User: The target is a DUF6968 domain-containing protein: MQADRLGKPLFTRTYHYGDGRKLVVRIWNPNKTQAPMFCWYQMGDGSLQRVPGVDPLGALFTAMRAIEMHLSYIRKNTDKELHWKGALPEGELGLPTFYPNDEKKD

The starting nanobody is: EVQLVESGGGLVQAGGSLRLSCVASGITISNLFLAWYRQPPGNERDWVATIFGRLLFYADSVKGRFTVSRDNAKNTLYLQMNSLEPEDTATYYCWDQFAEIWGQGTLVTVSS

Backbone model:
């Protein structure tokens, strides 16, 4: 599926690599009426991605967590300077955190 | 580099059970965001199930009959298929969302 067939993204956000190149993240409105429920998103100029959900809010939330997972991976393994320009506190990515090993949080 | 290899497909009678395996190699984070898809003969790939960390999602057509599980020590994703119906006949594929990589597929045939 091409991105332009999804219409306008519901949200976009721009992150920056250490060298100043942009990483534009896009999320589209979840499908509203038909199973399976998906939320589409795109990391920069990469392939269109989707995540399932029980309802539109859940699909949207899961998409944000998937994006955070990818950003954190890039920051940890490829470019530790990847950032959301102007964010406070410094280093904030502004998305719900993905906790892959969080079976118990105590 | 991520690589996915499915196995466990075969011929099974309606009402029977089968367990598919998907062995992942490569970067560890990619093992947290995996899915099963299936392609019935002459049709497009349909989403079956997704595991994202501890979150599990199933297509309505397989809920209650199929179960996804993961063995982290073996980097293996499983699909336990119970109460199989002829409509479940398809090639089943493992998909790594993060790496955007498919496995080769494993054929499941459910006879009536």
């Amino acid at each position: 599926m091409q991105a332009d067939r999804l219409g306008k993204p519901l949200f976009t956000r721009t992150y920056h690599y250490g060298d100043g190149r942009k990483l534009v993240v896009r999320i589209w409105n979840p499908n509203k009426t038909q199973a399976p429920m998906f939320c589409w998103y795109q990391m920069g100029d990469g392939s269109l991605q989707r995540v399932p959900g029980v309802d539109p809010l859940g699909a949207l939330f899961t998409a944000m967590r998937a994006i955070e997972m990818h950003l954190s991976y890039i920051r940890k393994n490829t470019d530790k300077e990847l950032h959301w320009k102007g964010a406070l506190p410094e280093g904030e990515l502004g998305l719900p955190t993905f906790y892959p090993n969080d079976e118990k949080k105590d | 580099e991520v690589q996915l290899v499915e196995s466990g497909g075969g011929l099974v009678q309606a009402g029977g059970s089968l367990r598919l395996s998907c062995v992942a190699s490569g970067i560890t984070i990619s093992n947290l965001f995996l899915a099963w898809y299936r392609q019935p003969p002459g049709n497009e790939r349909d989403w079956v199930a997704t595991i994202f960390g501890r979150l599990l999602f199933y297509a309505d057509s397989v809920k209650g009959r199929f179960t996804v599980s993961r063995d982290n020590a073996k980097n293996t994703l499983y699909l336990q298929m119970n109460s199989l119906e002829p409509e479940d006949t398809a090639t089943y594929y493992c998909w790594d969302q993060f790496a955007e990589i498919w496995g080769q597929g494993t054929l499941v045939t459910v006879s009536s």

How does it sit?

Expert: The nanobody's CDR1 residues I27 and I29, with F33, F52 and F98, lie along a target helix bearing T62, R65, A66, M69, H70 and Y73. Its W47, T50 and F57 gather around target P52, while its Q97 and E100 hydrogen-bond to target Q49. Numbering is sequential along each chain, not an antibody scheme. All structures and binding changes here are computed, not measured.

User: What does R54L+L55I+E100Y do? In CDR2, R54 grazes target Y99 and P100, and L55 grazes T62 and R65. In CDR3, E100 hydrogen-bonds to target S47 and Q49.

Expert: The calculation disfavors this candidate and cannot place it reliably. Losing the carboxylate's hydrogen bonds could matter, but the substitutions are not separated.

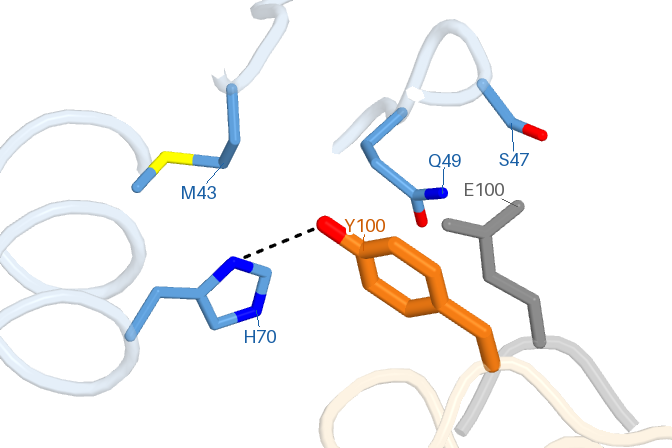
E100Y near target S47 and Q49, with the old side chain gray, the new one orange and target residues blue. The close-ups each come from a single predicted structure, whose polar contacts are dashed; the discussion ignores those that don't recur across predictions.

User: And F57Q alone? That CDR2 ring rests on target P52 and G53.

Expert: It is predicted to bind more weakly, with no dependable pose. A flexible, polar glutamine probably covers proline less well than a flat ring does.

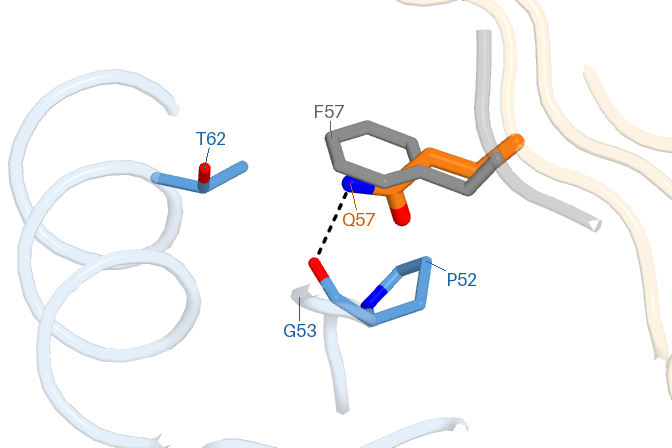
F57Q with target P52, G53 and T62.

User: What about T28N, in CDR1, where threonine has no lasting target contact?

Expert: This is disfavored by the calculation, and its placement is uncertain. The contacts offer no explanation.

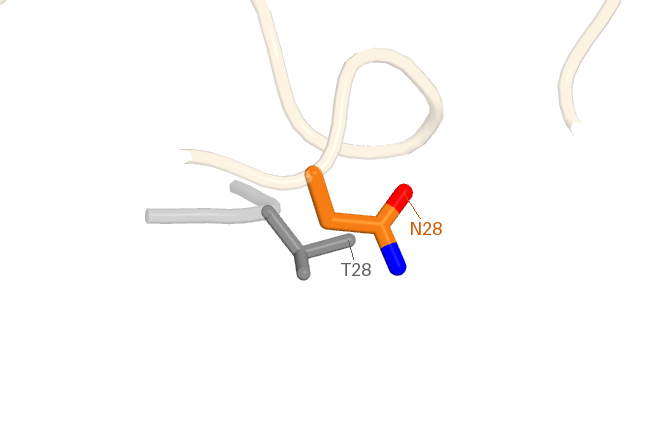
T28N overlaid on the parent's pose, with no target residue near enough to draw.

User: The nanobody's F98, in CDR3, lies against target M69, H70 and Y73. How does F98V fare?

Expert: Predicted binding is about unchanged, so the parent stays. Valine reaches the same residues, suggesting that a ring is not essential. The nanobody's A99 gains contact with target Y73, while its I29 leaves M69 and its Y37 and Q97 lose hydrogen bonds to R50 and Q49.

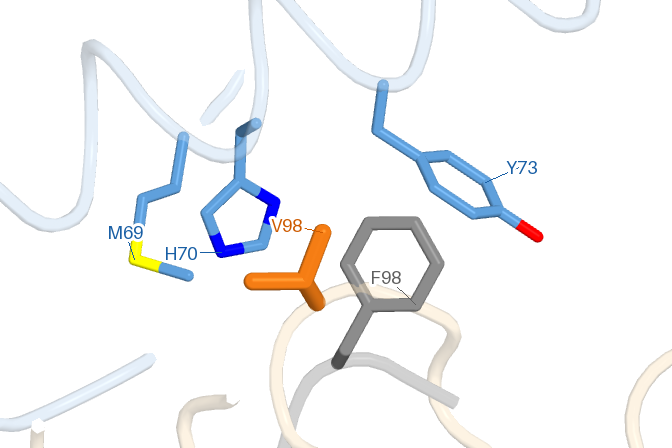
F98V against target M69, H70 and Y73.

User: What happens with N31E+F33L+F52L? In CDR1, N31 has no stable contact and F33 touches target V51, A66 and M69. In CDR2, F52 touches target T62, R65, A66 and F98.

Expert: The modelled interaction gets stronger, and this becomes the parent. E31 forms a salt bridge with target K76, L33 only skims Y41, V51 and A66, and L52 sits on R65, A66 and M69. The nanobody's L32 moves from target F98 to Y73, its F57 gains T62, and its I29 loses M69 and Y73. The charge pair or the smaller side chains may help, but none can be credited alone.

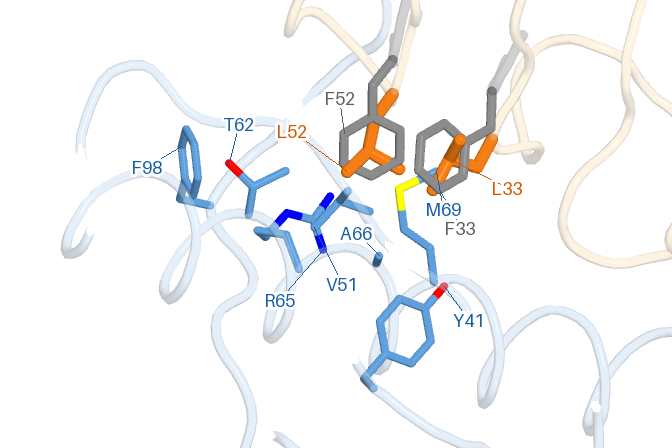
F52L and F33L among target V51, R65, A66 and M69.

User: And S30Q? This CDR1 serine just brushes target M69.

Expert: The calculation is indifferent, so serine stays. Glutamine finds no steady partner. The nanobody's I27 settles on target Y73 and its R54 pairs with D102, without apparent benefit.

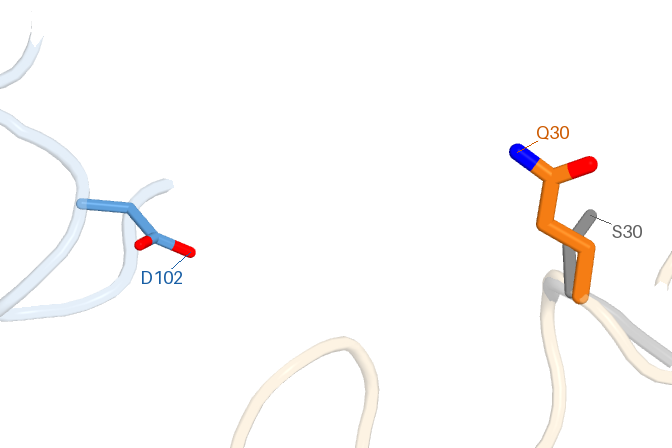
S30Q with target D102.

User: In the parent, I27 of CDR1 only grazes target Y73. What does I27V do?

Expert: It is favored by the calculation and carried forward. Valine rests properly against Y73, perhaps because the shorter side chain lets the loop sit closer.

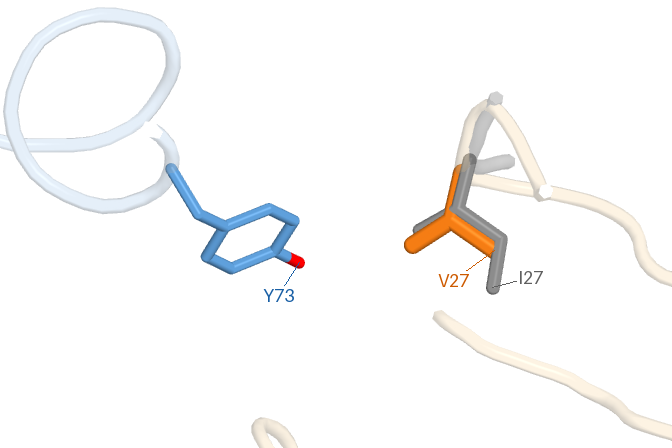
I27V beside target Y73.

User: What about A99N, in CDR3, where alanine has no consistent contact?

Expert: This candidate is predicted to bind more tightly and becomes the parent. Asparagine both touches and hydrogen-bonds to target Y73, which alanine's methyl cannot do. The nanobody's E31 also gains contact with Y73 and a hydrogen bond to N77, so both loops may benefit.

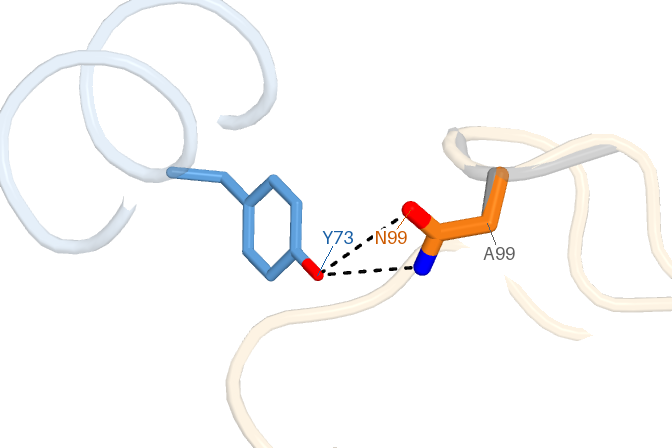
A99N beside target Y73.

User: How about E31N+L52F+N99I? E31 engages target Y73, K76 and N77, L52 covers R65, A66 and M69, and N99 bonds to Y73.

Expert: The modelled interaction gets much weaker. N31 merely brushes target M69, F98 and P100, and I99 has no steady contact. F52 adds target T62 and F98, but the nanobody's L32 and F57 lose Y73 and T62, respectively. The missing polar bonds plausibly outweigh the broader ring contact.

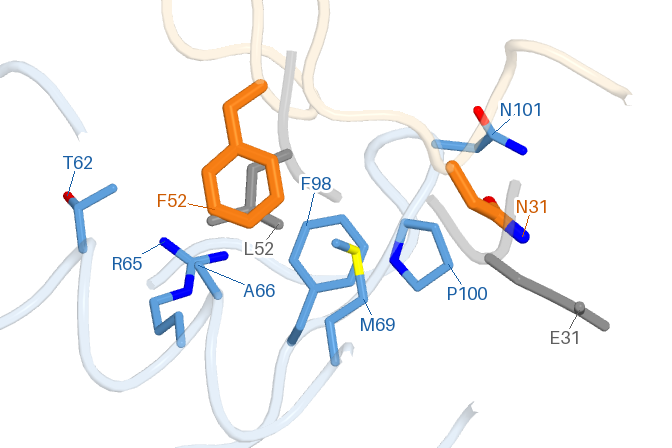
L52F and E31N with target R65, A66, M69, F98 and P100.

User: R54 now lies against target Y99 and D102. What does R54N change?

Expert: Predicted binding holds roughly level, and arginine stays. Asparagine only skims target F98, so the arginine's contacts seem to contribute little.

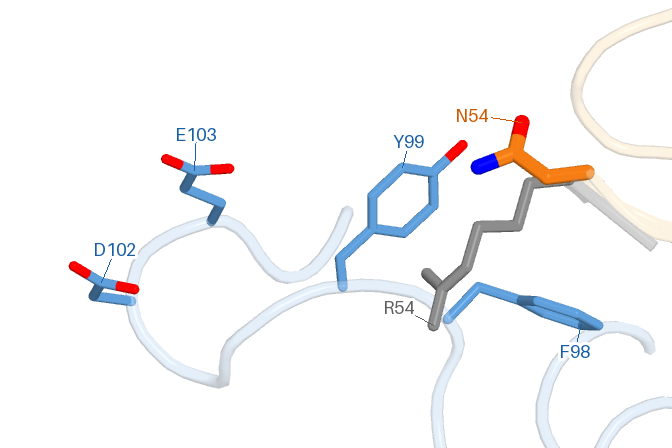
R54N near target F98, Y99 and D102.

User: And F98Y, adding a hydroxyl to the nanobody ring that meets target M69, H70 and Y73?

Expert: The calculation disfavors it. Tyrosine keeps those contacts and hydrogen-bonds to the backbone of target A66. That bond may not repay the cost of taking the hydroxyl out of water.

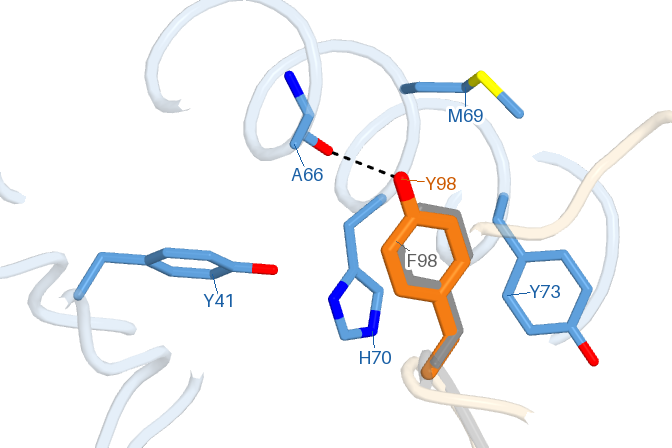
F98Y with target A66, M69, H70 and Y73.

User: What about V27F+G53L+F57N? V27 touches target Y73, G53 in CDR2 grazes M69, and F57 covers P52 and T62.

Expert: It is predicted to bind much more weakly, and no reliable pose emerges. A polar residue at 57 echoes F57Q, though added bulk at 27 or 53 could also interfere.

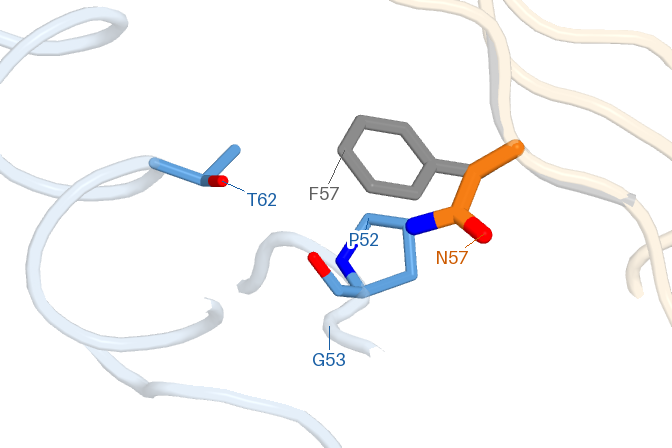
F57N overlaid on the parent's pose, with target P52, G53 and T62.

User: Does S30L alter things, given serine's light touch on target M69?

Expert: The modelled interaction is essentially the same, so the parent stands. Leucine also just brushes M69, apparently burying little, and the nanobody's E31 loses contact with Y73.

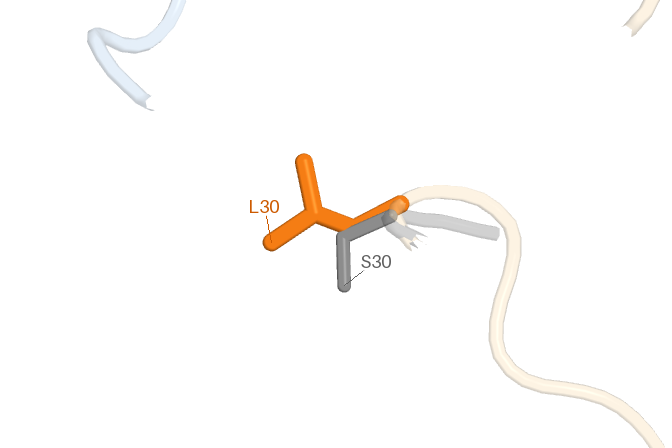
S30L, with no target residue near enough to draw.

User: And E31G+L56I+N99L? E31 holds target Y73, K76 and N77, L56 in CDR2 has no steady contact, and N99 bonds to Y73.

Expert: This is strongly disfavored by the calculation, and the pose shifts. G31 barely reaches target M69, I56 still has no partner, and L99 touches Y73 without a hydrogen bond. Losing the polar anchors probably matters, though their shares are unknown.

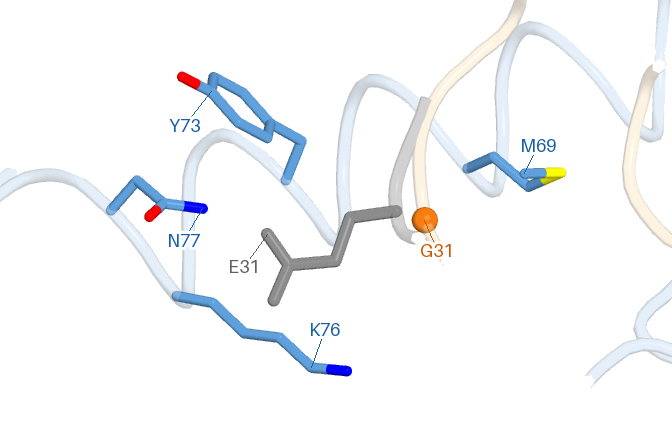
E31G with target M69, Y73, K76 and N77.

User: What does E31Q+F98K+N99D do? All three original residues contact target Y73, with E31 also engaging K76 and N77, and the nanobody's F98 meeting M69 and H70.

Expert: Predicted binding is far weaker, with no trustworthy pose. Glutamine cannot form the salt bridge, and lysine brings charge to a largely nonpolar patch. Either could contribute, as could the aspartate.

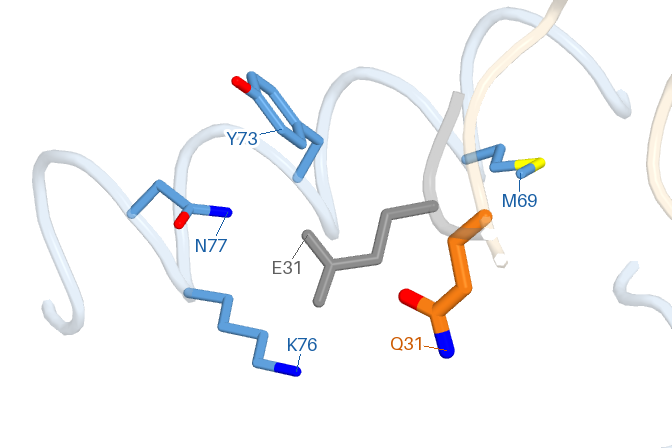
E31Q overlaid on the parent's pose, with target Y73, K76 and N77.

User: How does F98H fare, with a different ring facing target M69, H70 and Y73?

Expert: The modelled interaction weakens sharply. Histidine touches the same residues, while the nanobody's E31 loses Y73. Since valine was tolerated in an earlier parent and tyrosine is disfavored, polarity looks a likelier cause than size.

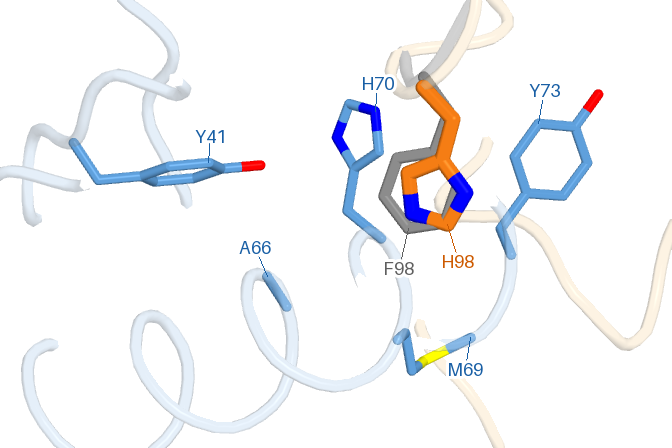
F98H against target M69, H70 and Y73.

User: And S30D, in place of the serine that grazes target M69?

Expert: The calculation shows no real preference, and serine is kept. Aspartate grazes M69 too, consistent with a position at the interface's edge.

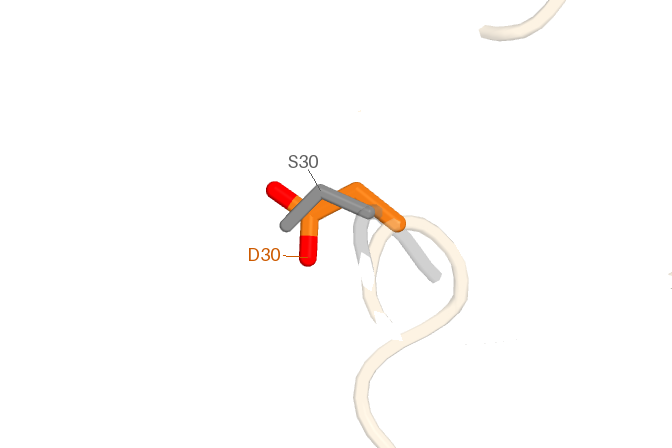
S30D, with no target residue near enough to draw.

User: Which design is best overall?

Expert: It carries I27V+N31E+F33L+F52L+A99N: EVQLVESGGGLVQAGGSLRLSCVASGVTISELLLAWYRQPPGNERDWVATILGRLLFYADSVKGRFTVSRDNAKNTLYLQMNSLEPEDTATYYCWDQFNEIWGQGTLVTVSS

It is predicted to bind much more tightly than the start, with a confidently modelled interface.

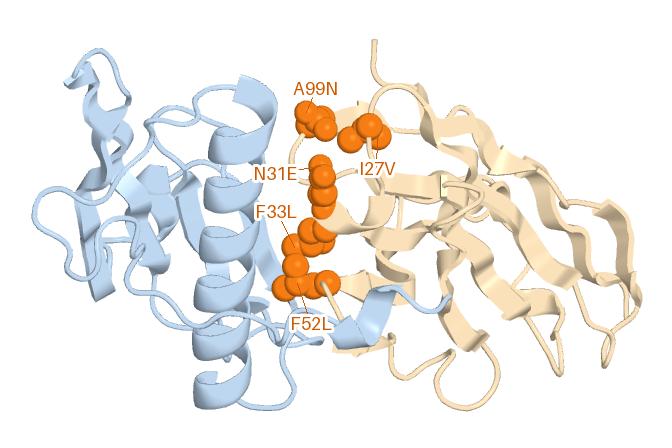
The final complex, with the target pale blue, the nanobody pale orange and the substituted side chains as orange spheres.

User: So what does this target want from a binder?

Expert: The predictions favor surrounding target Y73 with the nanobody's V27, E31, L32, F98 and N99. That means a compact nonpolar side chain at 27, a hydrogen-bonding amide at 99, and a nonpolar residue at 98. Glutamate at 31, reaching target K76 and N77, and leucines at 33 and 52 are favored as a group.

On the other side, the predictions favor keeping the nanobody's F57 over target P52 and T62. Its W47 and T50 also meet P52, and its Q97 and E100 bond to Q49, though none of these four is varied alone. Positions 30 and 54 tolerate the single substitutions tried.

The calculation argues against polar side chains at 57 and 98, asparagine at 28, and giving up the polar bonds of 31 and 99 together.